A loop proline, with charged side chains and exposed backbone nearby, marks this site on 7,8-dihydroneopterin aldolase from Chloroflexota. All structures and binding outcomes described here are computed, and none is measured.

Target sequence: MSDKIVITGLQFHMPIGVSAAEREVGQRLRVDMEVSLDLSRAGASDVLEDTVSYAELVDTVLAVAAEMQPRLVEHLAERLAEAILARFPVEQVWLRLLKTPPPLPAAIEAAGVEIVRNA

Starting minibinder, 86 residues: QLALLEFLIDVLRRVVNALGRPYGGDKEAEELRIEANELWRRLRRKLRAVEEGDDDPEATEITDDDIEAFVRILEATAAIARERNQ

Binder Arg13 and Val16 in helix 1 and Trp40 in helix 2 surround that proline, target Pro89, while binder Asn17 and Asn37 hydrogen-bond to the target backbone. Each mutant is compared with the reference, the best design so far, which is initially this starting sequence. All changes are in the binder.

Arg13Asp with Gly20Ala, both in helix 1, is expected to reduce affinity sharply. Arg13 touches target Pro89 and pairs with target Asp50, while Gly20 grazes target Glu56. The mutant cannot be placed reliably; repulsion from Asp50 or crowding by the added methyl group could be responsible.

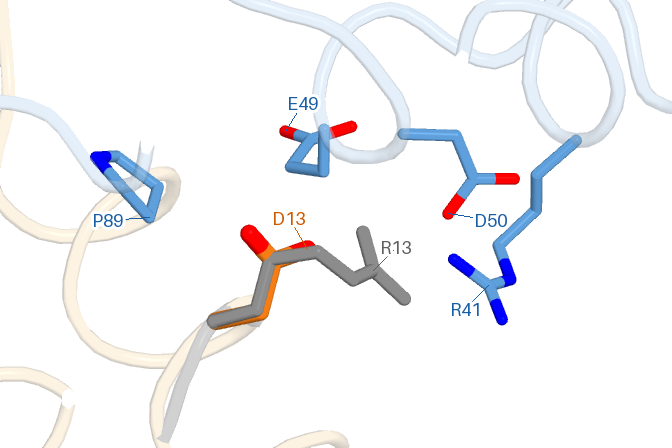
Arg13Asp overlaid on the reference pose, with the old side chain gray, the new one orange, and target Arg41, Glu49, Asp50 and Pro89 blue. Throughout, dashed lines are the polar contacts of just the one model drawn; the discussion ignores those that don't recur across predictions.

With Arg13Asn alone, the modelled interface improves greatly. Asparagine keeps the contact with target Pro89 and gives up the salt bridge to target Asp50, but no longer holds a positive charge beside target Arg41. Relief of that repulsion plausibly outweighs the lost bridge here. This mutant becomes the reference.

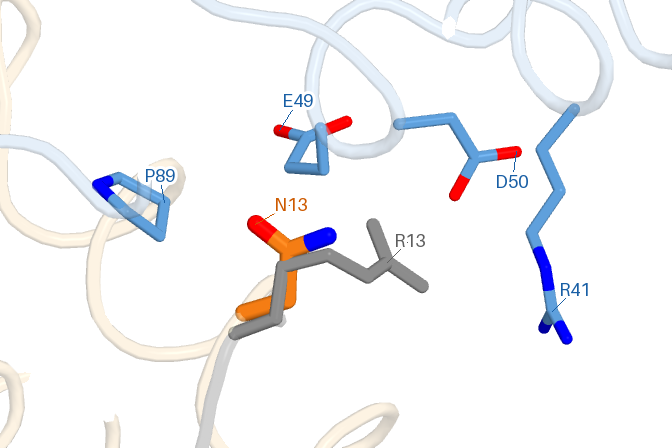
Arg13Asn beside target Arg41, Glu49, Asp50 and Pro89.

Asn13Arg with Arg21Gln is expected to hurt badly. Arg13 restores both the bridge to target Asp50 and the like-charge approach to target Arg41. Further along helix 1, Arg21 contacts target Ala55, Glu56 and Asp59, whereas glutamine only brushes target Leu48 and Glu56. Either change may contribute.

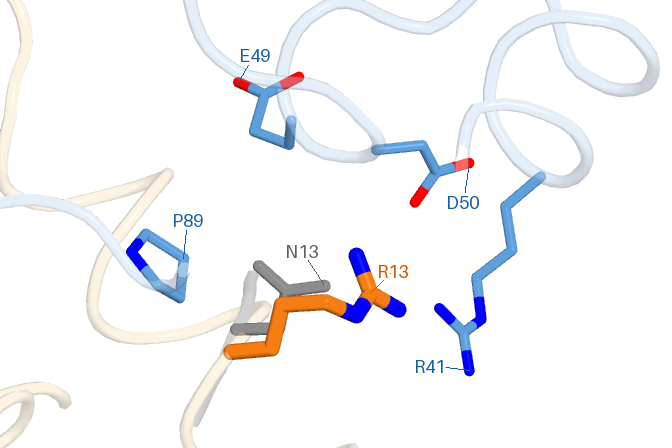
Asn13Arg beside target Arg41, Glu49, Asp50 and Pro89.

In helix 2, Arg41Asn with Arg48Lys makes the modelled interface deteriorate severely. Binder Arg41 lies against target Leu85 and Ala119, and Arg48 hydrogen-bonds to the backbone of Ala119, the target's terminal residue. Shorter side chains may not reach, although no dependable pose is available to show this.

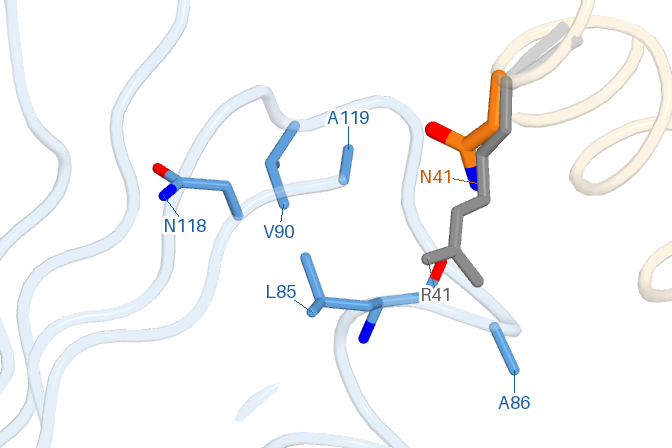
Binder Arg41Asn overlaid on the reference pose, near target Leu85, Ala86 and Ala119.

Combining Asn17Asp and Arg21Met is expected to reduce affinity greatly, and leaves the binding mode uncertain. Asn17 hydrogen-bonds to the backbone of target Glu49 and Thr51, and aspartate lacks its donor group. Methionine cannot reproduce the salt bridge from Arg21 to target Asp59.

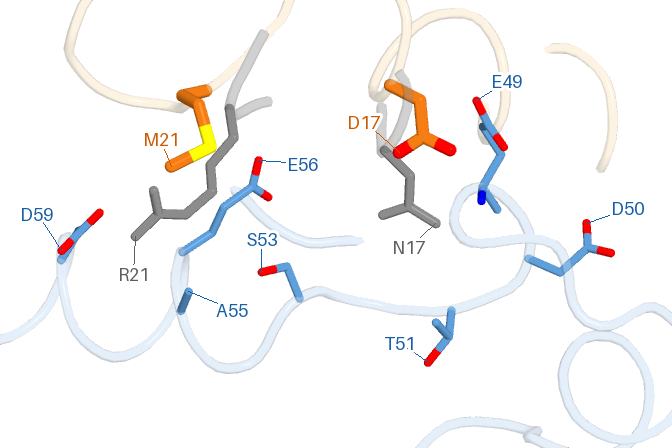
Asn17Asp and Arg21Met near target Glu49, Thr51, Glu56 and Asp59.

Arg41Trp with Arg48Gly is expected to hurt severely, and yields no trustworthy pose. A rigid ring may fit poorly where binder Arg41 meets target Leu85 and Ala119, while glycine has no side chain to reach the Ala119 backbone and may loosen helix 2.

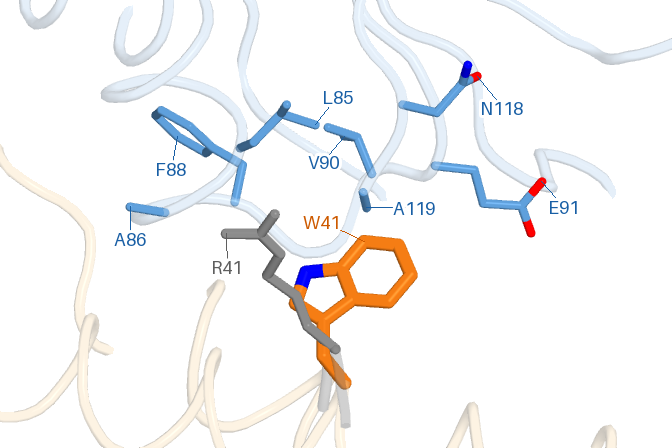
Binder Arg41Trp near target Leu85, Val90, Glu91 and Ala119.

With Pro22Arg and Glu52Ala, the modelled interface improves. Neither original residue holds a lasting target contact. Arg22 in helix 1 now forms a salt bridge with target Glu49, and Arg21 gains contacts with target Leu48 and Ser53, including a hydrogen bond to the Leu48 backbone. Ala52 in helix 2 stays out of contact, though its contribution is not separated. Both changes are carried forward.

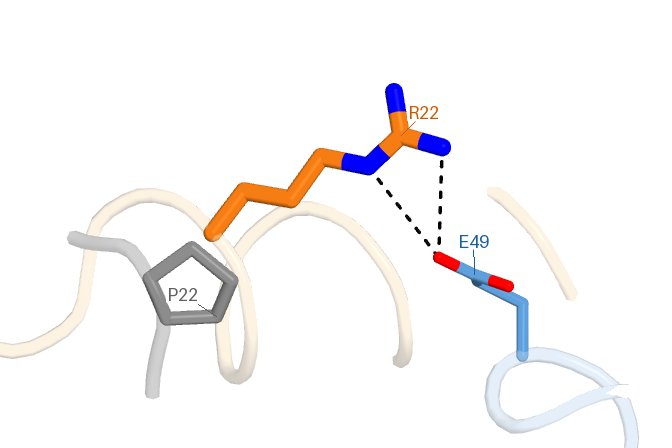
Pro22Arg beside target Glu49.

Arg33Lys with Arg44Phe, both in helix 2, is expected to enhance affinity. Lys33 retains contact with target Phe88 and the hydrogen bond to the target Arg87 backbone, but drops the bridge to target Glu56. Phe44 trades a bridge to target Glu91 for packing against Glu91 and Ala119, suggesting that covering this patch matters more than pairing its charge. Both changes enter the reference.

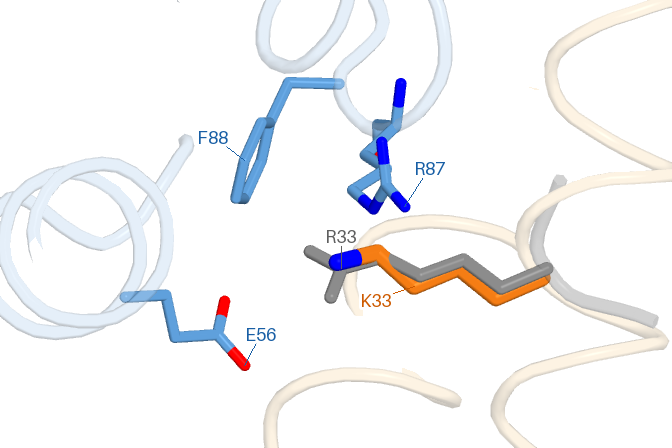
Arg33Lys near target Glu56, Arg87 and Phe88.

Under Arg21Gln and Arg45Lys, the modelled interface deteriorates. Gln21 hydrogen-bonds to the backbone of target Thr51 as well as Leu48, but leaves target Ser53. In helix 2, Lys45 scarcely reaches target Ala119, against which arginine rests. Binder Arg41 also loses its bridge to target Glu82, and Lys33 exchanges its bond to target Arg87 for a bridge to Glu56. A looser grip by helix 2 may explain the result.

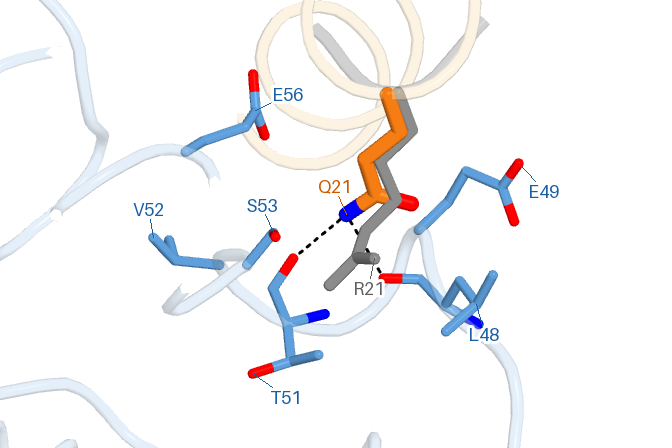
Arg21Gln near target Leu48, Thr51 and Ser53.

Ile34Leu with Phe44Arg is expected to reduce affinity. Leucine in helix 2 lies on target Arg87 as isoleucine does. Arg44 regains the bridge to target Glu91 but leaves Ala119, and Lys33 slips off target Phe88. Lost packing is a plausible cause.

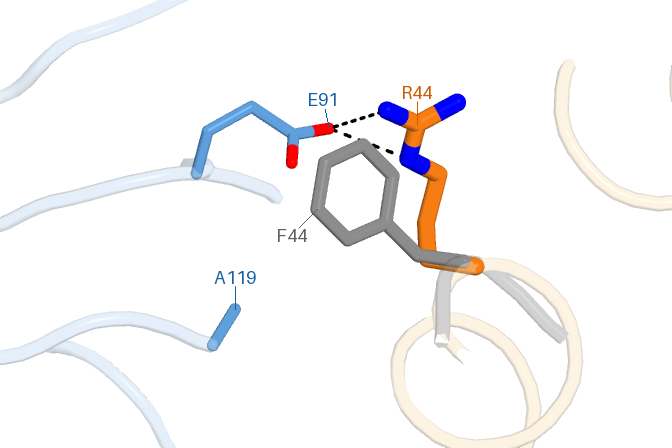
Phe44Arg beside target Glu91 and Ala119.

Arg82Ala, in helix 3, leaves predicted affinity essentially unchanged. Neither side chain engages the target steadily, and a bridge gained between binder Lys33 and target Glu56 brings no evident benefit. The reference keeps Arg82.

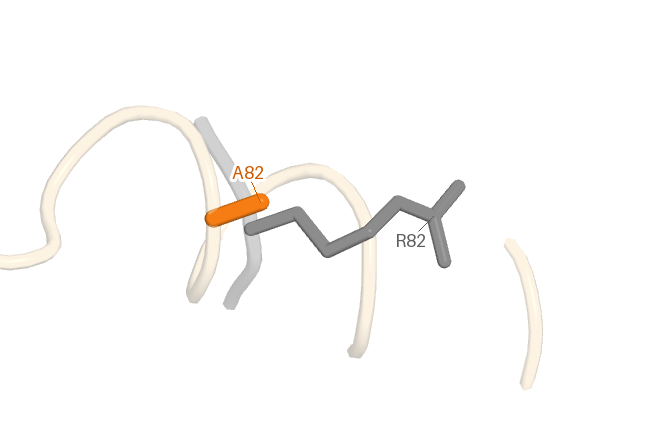
Arg82Ala, with no target residue near enough to draw.

Ala18Gly is expected to hurt greatly, and the mutant cannot be positioned with confidence. Ala18 only skims target Glu49, so contacts do not explain the size of the effect. Glycine may destabilize helix 1 next to binder Asn17.

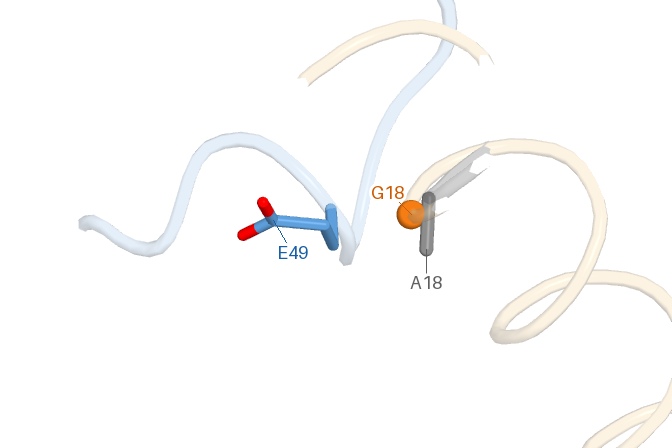
Ala18Gly overlaid on the reference pose, beside target Glu49.

With Glu30Lys and Phe44Arg, the modelled interface deteriorates. The charge reversal in helix 2 removes a salt bridge to target Arg87, and Arg44 bridges to target Glu91 in place of the ring's packing. Lys33 gains target Glu56 but loses Phe88. The new bridges apparently do not repay these losses.

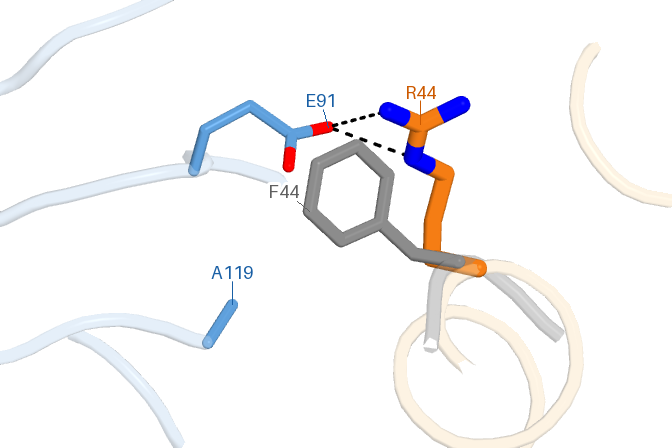
Phe44Arg with target Glu91 and Ala119.

Glu30Trp with Lys33Asp is expected to reduce affinity steeply, and no reliable complex emerges. Tryptophan cannot replace the bridge from Glu30 to target Arg87. Aspartate cannot donate lysine's hydrogen bond to the Arg87 backbone, and may be repelled by target Glu56.

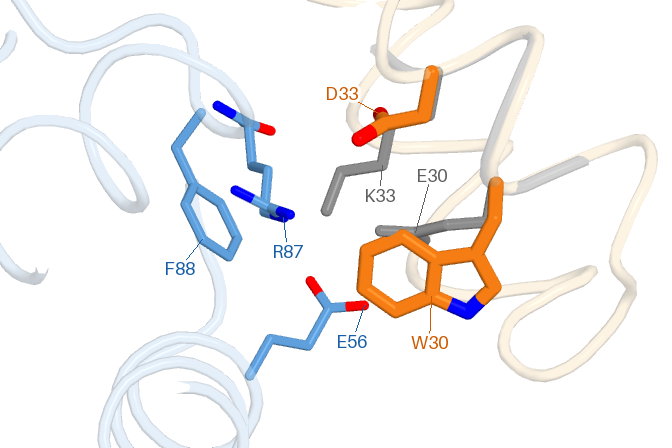
Lys33Asp and Glu30Trp overlaid on the reference pose, near target Glu56, Arg87 and Phe88.

In helix 1, Arg14Glu with Arg22Lys is expected to hurt. Arg14 pairs with target Asp50; glutamate instead pairs with target Arg41 while sitting close to the negative Asp50. Lys22 makes only glancing contact with target Glu49, so both bridges to this acidic loop are lost, which probably outweighs the new one.

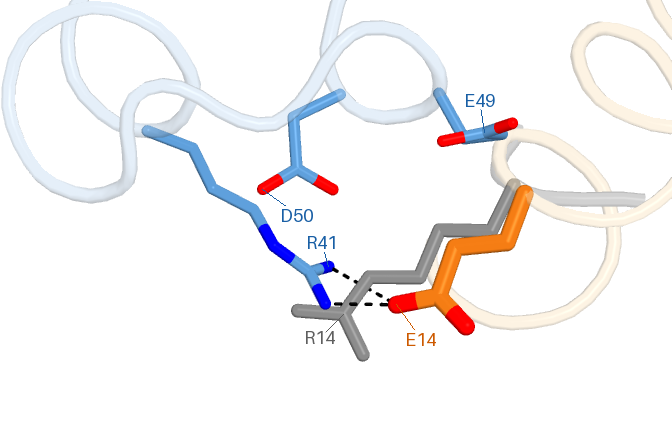
Arg14Glu near target Arg41, Glu49 and Asp50.

Asn13Arg with Arg21Gln, applied to the current reference, leaves the modelled interface about as good as before and is not adopted. Arg13 again approaches target Arg41, and Arg14 loses target Asp50. However, Gln21 now preserves the contacts with target Leu48 and Ser53 and adds a bond to the Thr51 backbone, while Lys33 gains target Glu56. Such compensation may explain why a pair that is so costly in the earlier background is tolerated here.

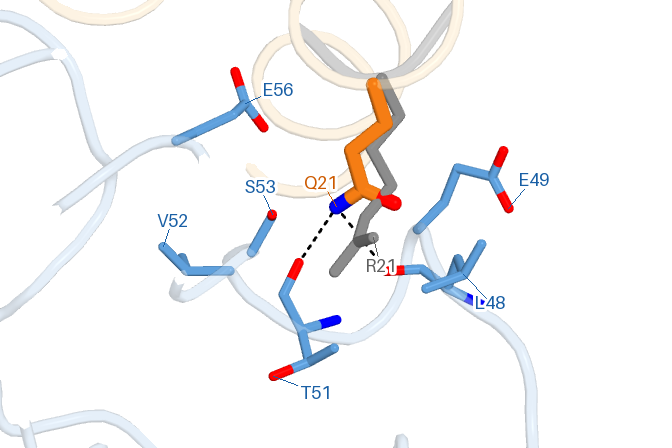
Arg21Gln with target Leu48, Thr51 and Ser53.

With Phe44His and Arg48Tyr, the modelled interface deteriorates drastically, leaving no credible pose. Histidine is more polar than phenylalanine and may cover target Glu91 and Ala119 less well. Arg48 has only marginal contact with Glu91, but a bulky tyrosine could crowd this region.

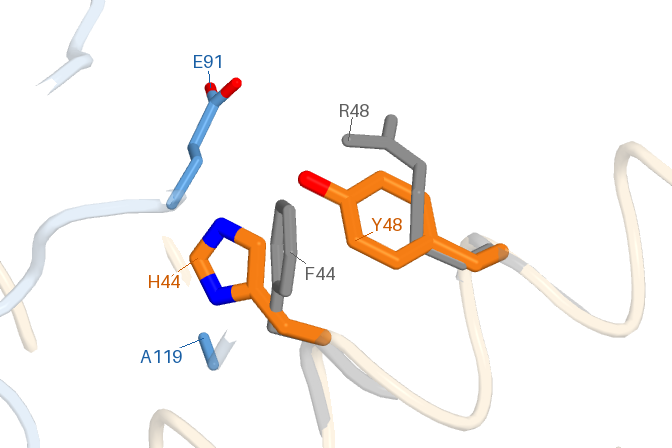
Arg48Tyr and Phe44His overlaid on the reference pose, near target Glu91 and Ala119.

The best design overall carries Arg13Asn, Pro22Arg, Arg33Lys, Arg44Phe and Glu52Ala. Its interface is modelled with confidence and is predicted to be far better than that of the starting design.

Final sequence: QLALLEFLIDVLNRVVNALGRRYGGDKEAEELKIEANELWRRLFRKLRAVEAGDDDPEATEITDDDIEAFVRILEATAAIARERNQ

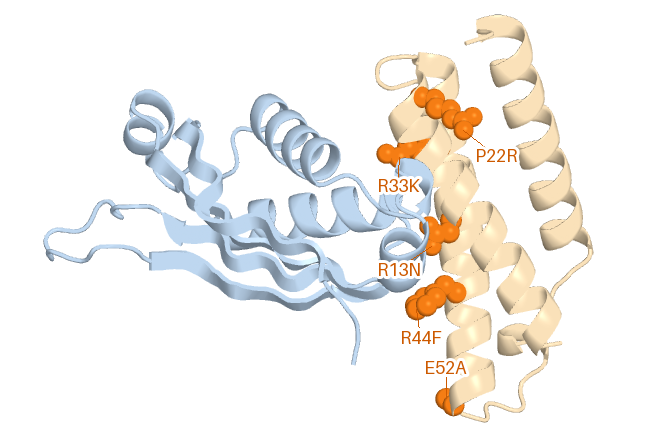
The final complex, with the target pale blue, the binder pale orange and side chains that differ from the start as orange spheres.

The predictions favor a binder that encloses target Pro89 with a neutral Asn13 and hydrophobic Val16 and Trp40, and that offers amides to the target backbone: Asn17 to Glu49 and Thr51, and Asn37 to Leu85, Ala86 and Phe88. Val16, Asn37 and Trp40 are never varied, so their roles rest on contacts alone. Around this core, the favored design matches charges, with binder Asp10 facing target Arg41, binder Arg14 and Arg22 facing target Asp50 and Glu49, binder Glu30 facing target Arg87, and binder Arg41 facing target Glu82. Long hydrogen-bond donors at binder positions 21 and 33 reach the target backbone, while an aromatic Phe44 and a long Arg45 cover the target's terminus.

The predictions disfavor glycine at binder position 18 and, depending on background, arginine at 13. On the weaker evidence of paired changes, they also disfavor acids at 13, 14, 17 or 33, loss of the acid at 30, polar replacements for Phe44, and replacing the arginines at 41 and 48 together.